Student: The target is the bacterial molybdopterin synthase catalytic subunit.

Target sequence: MIELTTQPIDFTLVTDSVRTHVAGAVVLFMGTVREFTGDAQTSSLEYEAYPSMALQAMQQLETEACEKWPLHKVSMVHRTGHLDLGEIAVAVAVSAGHRKEAFEAGQWLIDALKERVPIWKKERYANGSTEWVHPDETNAGKRVGTPQGGAS

Starting minibinder: SSEEALQAFLQGMLEDISREAREKGVREAELTVVSSNVIRVEIAGEPEYYSPDSAAPSKADLRDRLIAKARKYGFEVEELSERRIRVRILSSR

Co-folded model of the target and the binder:
Amino acid sequence: MIELTTQPIDFTLVTDSVRTHVAGAVVLFMGTVREFTGDAQTSSLEYEAYPSMALQAMQQLETEACEKWPLHKVSMVHRTGHLDLGEIAVAVAVSAGHRKEAFEAGQWLIDALKERVPIWKKERYANGSTEWVHPDETNAGKRVGTPQGGAS
Amino acid sequence: SSEEALQAFLQGMLEDISREAREKGVREAELTVVSSNVIRVEIAGEPEYYSPDSAAPSKADLRDRLIAKARKYGFEVEELSERRIRVRILSSR
Repeated sequence: MIELTTQPIDFTLVTDSVRTHVAGAVVLFMGTVREFTGDAQTSSLEYEAYPSMALQAMQQLETEACEKWPLHKVSMVHRTGHLDLGEIAVAVAVSAGHRKEAFEAGQWLIDALKERVPIWKKERYANGSTEWVHPDETNAGKRVGTPQGGAS
Repeated sequence: SSEEALQAFLQGMLEDISREAREKGVREAELTVVSSNVIRVEIAGEPEYYSPDSAAPSKADLRDRLIAKARKYGFEVEELSERRIRVRILSSR
């Protein structure tokens, strides 16, 4: 299942689409809409895409993942249009014989999707003039959020 | 490819700018490269932030790509500073 949709993502359908009785592992990744980006509170969010280019790129990622790992099935669904806070923007599901391959491929697929698929977001912040913390300009090495409990 | 994704993002953003400017009855926008993957677009005093998932190598690289893409799209480009440009939307485009 490789899809773009303007509708809410049914993550149970996406997960079930990769289940087979020969696959011992299923991995699901979901990207959700967060309320804050740094100090800025999001007032509206929209995802945009070039649909034919995005679908073609996602299909190519499925092909490449199946060449790299012994996967059974892959599904990738990305939502476009308006999303509310906490809604699912993207779901990536994979099945494999064992958990290692499923997790590795799942991680690779979401990273490659973010890098290679022409999908982007448009954000409007509260009052329209919200000051943005710029990671590259002001506090090199400063991060939004602190890692919990250890080494990465 | 990440290059194709970035070009599609810039194309889509410029198309949206053209549409929103016309809806607001103006013919220009100010664009600020905020980071290697964030562009602030201000139309009629109202800012919006555009971000691809993929970053350009640097802010300077994103700025150069933005200027080139805007000119190819048919906007006039005035460079206001190291990070800010004004685009003028011509009536025939």

All structures and binding effects here are inferred by computation, not observed.

With the binder mutations D16→S + P57→S, is binding tightened or loosened?

Tutor: Tightened, by the prediction, so this design becomes the incumbent. D16 forms a salt bridge with target K122 but sits beside the negative target E48. Serine gives up the bridge and hydrogen-bonds to that glutamate, plausibly relieving repulsion. Position 57 has no steady contact either way.

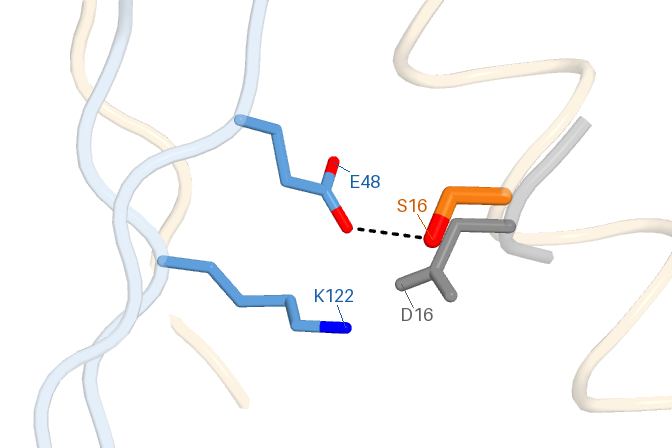
D16→S beside target E48 and K122, with the old side chain gray, the new orange and target residues blue. Throughout, dashed lines are the polar contacts of just the one model drawn; the text goes by what most predictions agree on, which may be fewer bonds.

Student: Is binding increased, decreased or unchanged by R40→E + Y73→L?

Tutor: Greatly decreased in the model, which finds no reliable bound arrangement. Beforehand, R40 only grazes target S129 and Y73 has no steady partner, so contacts don't explain it.

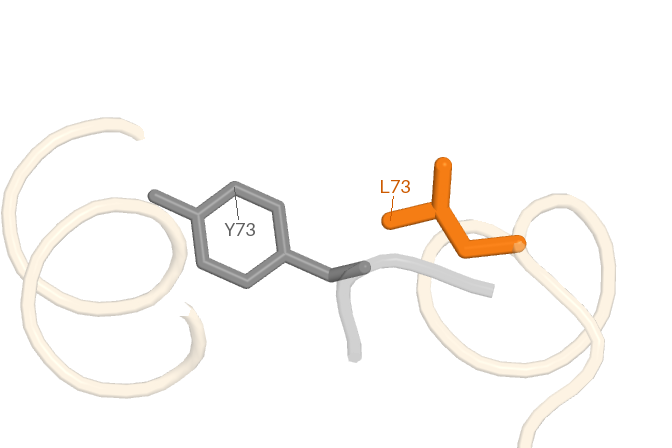
Y73→L overlaid on the earlier pose, with no target residue near enough to draw.

Student: Is S1→Y + A8→Y expected to increase affinity?

Tutor: Yes, an increase is expected, and both carry forward. Y1 rests against target E115 and hydrogen-bonds to the backbone of target I119. In the first helix, Y8 meets target Y50, M53 and P118 as alanine does, but its ring may cover that hydrophobic patch more fully.

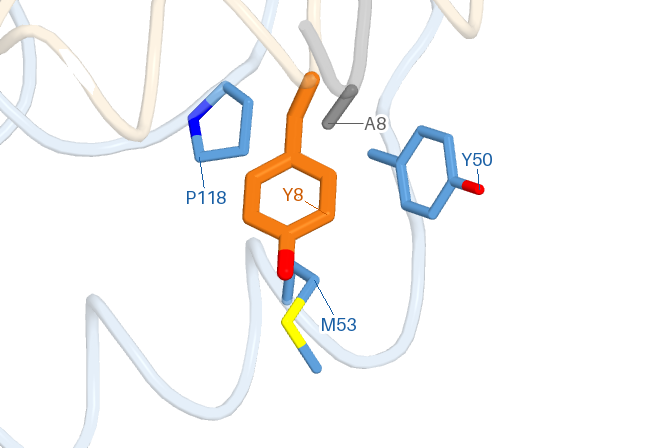
A8→Y with target Y50, M53 and P118.

Student: Gain, loss or no change from Y8→L + R40→E + R83→N?

Tutor: A large predicted loss, with no dependable pose. Removing the Y8 ring may cost packing. Neither arginine steadily touches the target, yet both designs containing R40→E lose their pose, so leucine cannot be singled out.

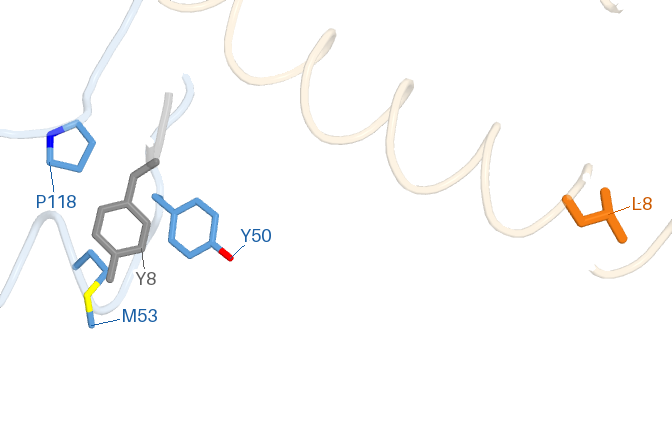
Y8→L overlaid on the earlier pose, with target Y50, M53 and P118.

Student: How should S16→L + E48→W + P52→L bind relative to the incumbent?

Tutor: Binding is predicted to be badly impaired. L16 touches target E48 without serine's hydrogen bond, and L52 only brushes target W120, where proline packs. W48 spreads beyond target K122 and R124 to S44 and E123, but the binder shifts and its Y1 contacts disappear.

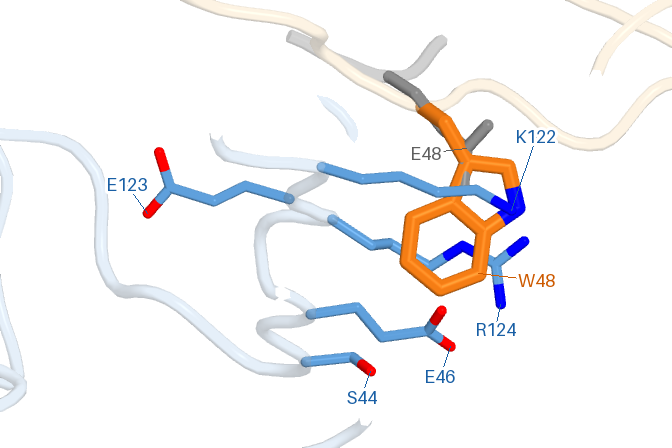
Binder E48→W with target S44, K122, E123 and R124.

Student: Does Y1→S + Q11→L + P52→I tighten or loosen binding?

Tutor: The model says it tightens, making this the incumbent. L11 takes over glutamine's contact with target Y50, and I52 takes over proline's with target W120. Branched hydrophobic side chains plausibly suit these aromatic surfaces. Position 1 loses its tyrosine contacts, while a shifted pose brings binder A5 against target P118.

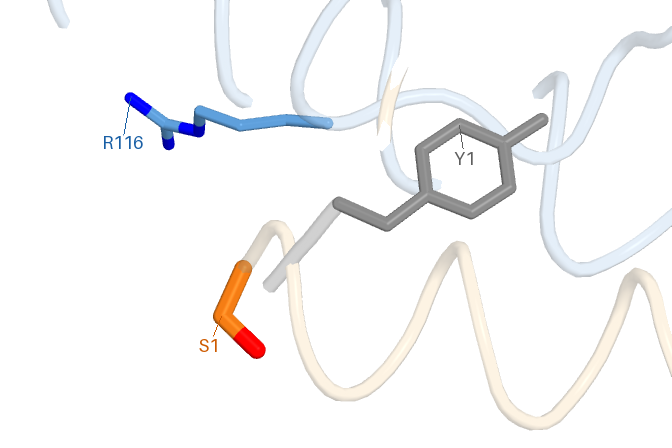
Y1→S near target R116, with the old binder overlaid on the new pose.

Student: Classify binding after Y8→I + Y49→K as increased, decreased or unchanged.

Tutor: Decreased, as modelled. I8 touches the same patch as tyrosine with a smaller side chain. In the third strand, K49 keeps the backbone bond to target E123 and adds a salt bridge there, but loses the packing against target Y125. Binder E46 also loses its bridge to target R124.

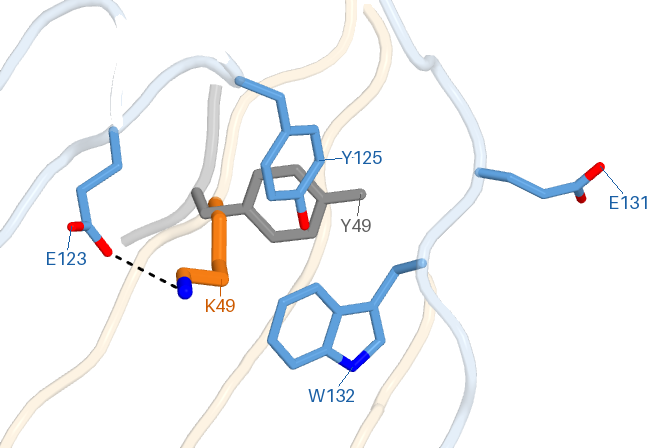
Y49→K with target E123, Y125, E131 and W132.

Student: Should A5→V + F9→R + K59→A raise affinity?

Tutor: No, a large decrease is expected. R9 still lies against target W120 and adds hydrogen bonds to the target backbone at K114, V117 and I119, but these may not repay burying a charge. Meanwhile, V5 loses target P118, and A59 cannot keep the salt bridge to target E137.

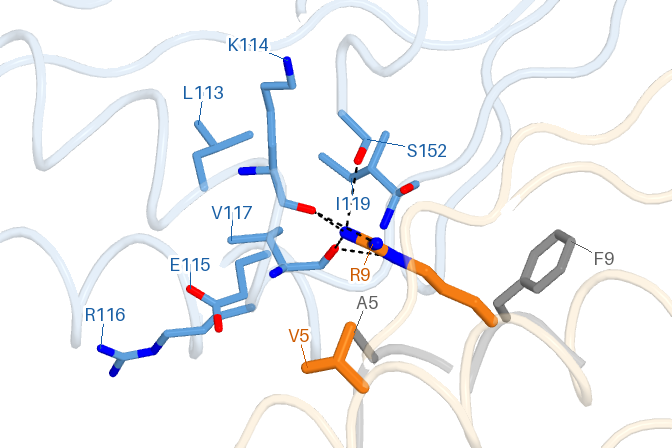
F9→R + A5→V with target K114, R116, V117 and I119.

Student: Is E15→I + Y50→F + D53→L a gain, a loss or neither?

Tutor: A computed loss. F50 preserves the packing against target W120 and K122, and position 15 has little contact to lose. L53 still touches target K114 without the salt bridge, though that need not be the cause.

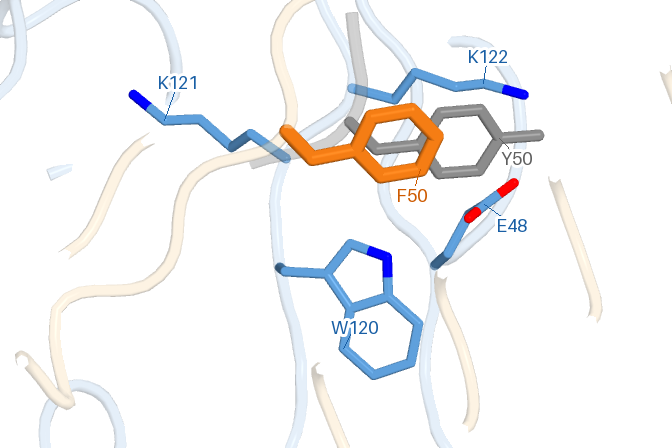
Binder Y50→F with target E48, W120, K121 and K122.

Student: What is expected of Y8→A + I52→R against the incumbent?

Tutor: Likely weaker binding, by the prediction. A8 offers its target patch less surface. R52 leaves target W120 for a hydrogen bond to the backbone of target E115, and binder Y50 also loses W120 as the pose moves. Reduced hydrophobic packing is a reasonable explanation.

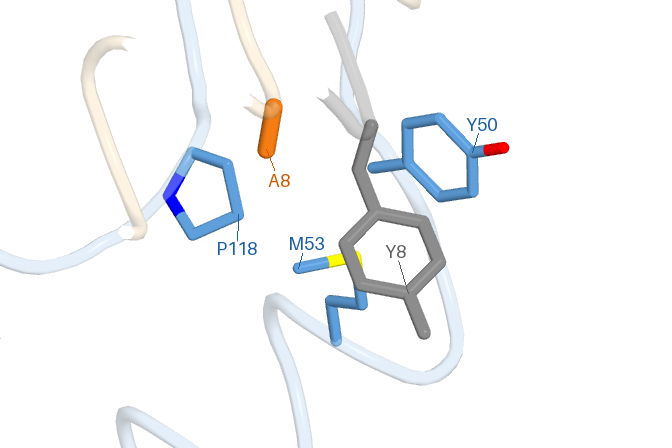
Y8→A with target Y50, M53 and P118.

Student: With Y50→N + D53→A, is binding tighter or looser?

Tutor: Looser, as computed. Asparagine hardly reaches target W120 and K122, where the tyrosine ring packs, and alanine drops the salt bridge to target K114. New polar contacts from binder S16 and E48 to target K122 apparently don't compensate.

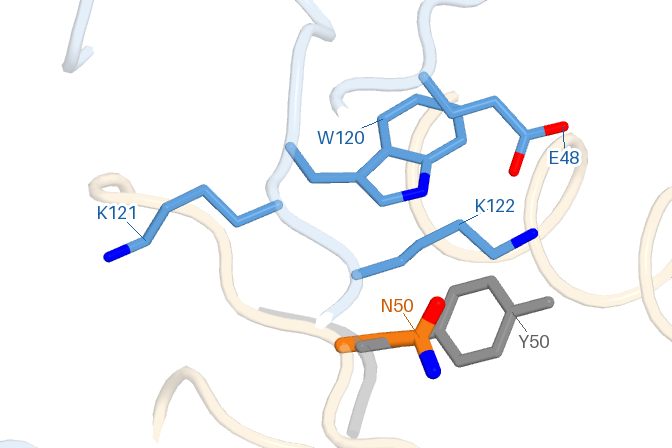
Binder Y50→N with target E48, W120, K121 and K122.

Student: How would you classify the effect of S2→A + Y8→A?

Tutor: Predicted binding is decreased. Position 2 still meets target E115, and position 8 still meets target Y50, M53 and P118. With the partners unchanged, losing tyrosine's bulk is the likelier cause, although it isn't isolated.

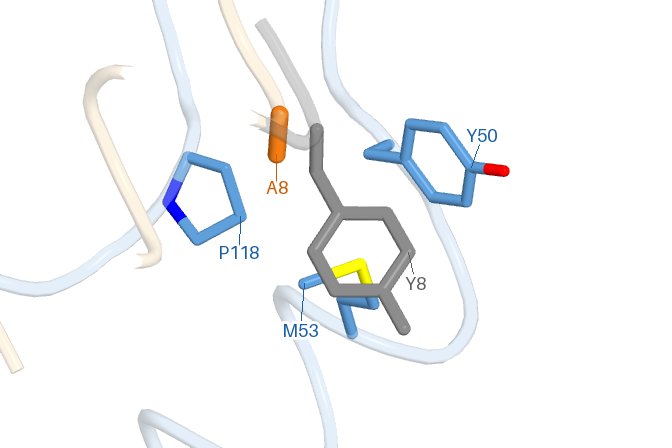
Y8→A beside target Y50, M53 and P118.

Student: Is higher affinity expected from E20→K + D53→Y?

Tutor: No, little change is expected, and the incumbent stays. E20 only skims the target, whereas K20 puts a positive charge near target R124. Y53 keeps contact with target K114 without a salt bridge, suggesting that this bridge is dispensable.

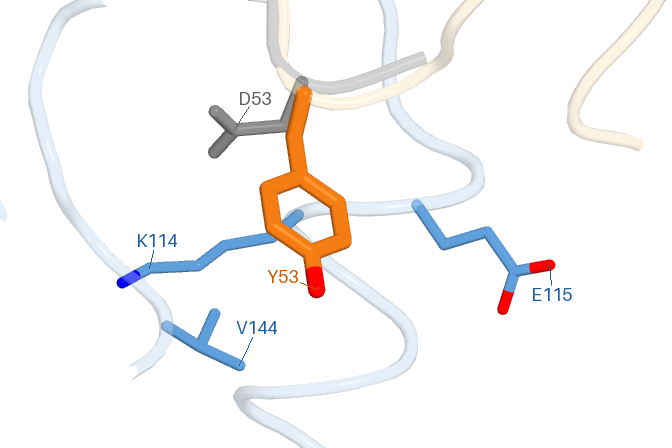
D53→Y with target K114, E115 and V144.

Student: Gain, loss or no change from V38→F + Y50→R?

Tutor: A loss, in the model. F38 makes a new contact with target H134. R50 forms a salt bridge with target E48, but leaves target W120 and sits near the positive target K122. Again, a ring seems better suited to binder position 50.

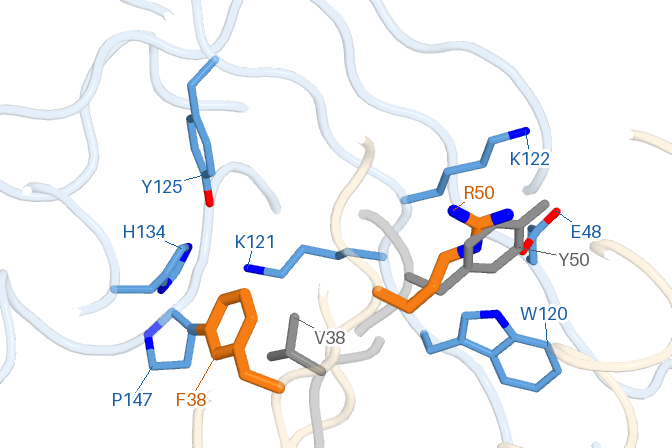
Binder Y50→R + V38→F with target E48, W120, K122 and H134.

Student: Report the expected outcome of F9→M + R19→Y relative to the incumbent.

Tutor: Binding is expected to be much weaker. M9 retains target W120 and adds P118, which binder A5 loses. Y19 gives up only a glancing contact with target E48. Flexible methionine may replace the ring poorly, but the contacts don't explain so large a drop.

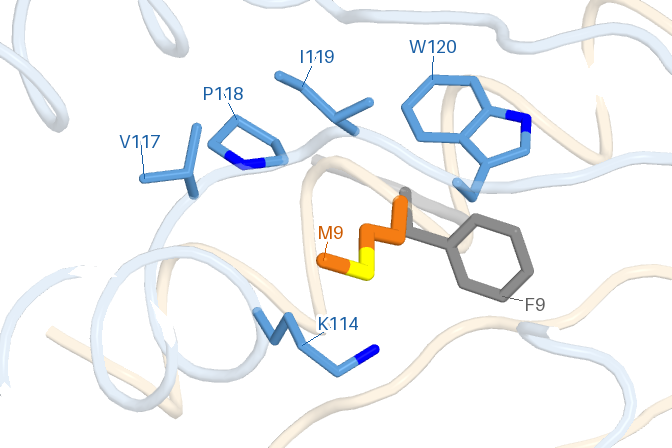
F9→M with target V117, P118, I119 and W120.

Student: Is binding tightened or loosened by Y8→R + R19→P + E46→Q?

Tutor: Greatly loosened in the prediction, leaving no trustworthy pose. Judging from the incumbent, R8 would bring charge to a hydrophobic patch, P19 could disrupt the first helix, and Q46 would forfeit the salt bridge to target R124.

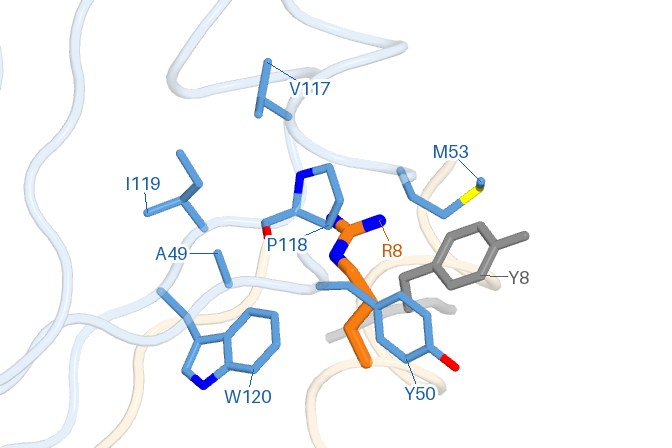
Y8→R overlaid on the earlier pose, with target Y50, M53, P118 and W120.

Student: Does V34→A + V38→T + E48→V leave binding increased, decreased or unchanged?

Tutor: About unchanged, as computed, so the incumbent stays. Positions 34 and 38 contribute little contact before or after. V48 still packs against target K122 and R124, while the bridges from binder positions 46 and 48 to R124 both vanish. Packing may matter more than charge here.

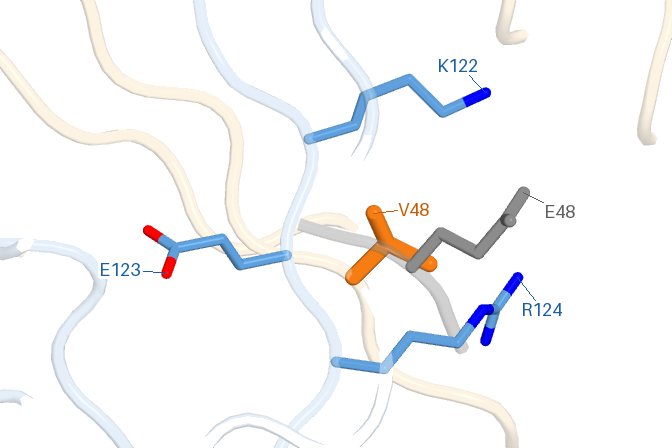
Binder E48→V with target K122, E123 and R124.

Student: Which design is best overall?

Tutor: The incumbent, carrying A8→Y + Q11→L + D16→S + P52→I + P57→S, with position 1 back to serine. It is predicted to bind far better than the start, through a confidently modelled interface.

Final sequence: SSEEALQYFLLGMLESISREAREKGVREAELTVVSSNVIRVEIAGEPEYYSIDSAASSKADLRDRLIAKARKYGFEVEELSERRIRVRILSSR

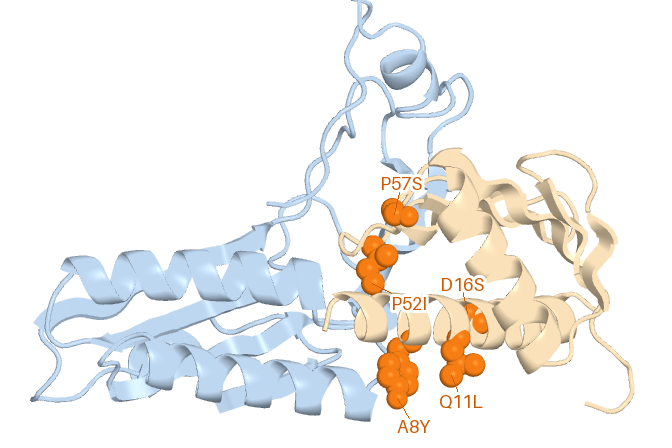
The final complex, with the target pale blue, the binder pale orange and side chains differing from the start as orange spheres.

Student: What does this target want from a binder?

Tutor: The predictions favor hydrophobic cover for two neighboring surfaces, though mutations come in groups, so individual roles are inferred. Binder Y8 lies on target Y50, M53 and P118, with L11 also against that tyrosine. Binder F9, Y50 and I52 gather around target W120. That suggests aromatic rings at binder positions 8, 9 and 50, leucine at 11 and isoleucine at 52.

They also favor keeping the strand pairing of binder Y49 and S51 with target E123 and K121, a ring at binder 49 against target Y125, and a small neutral hydrogen-bonding residue at binder 16 beside target E48. Salt bridges to target K114 and R124 look negotiable. The predictions argue against small or charged replacements at the hydrophobic positions, even when these add polar contacts, and more tentatively against proline in the first helix or glutamate at binder position 40.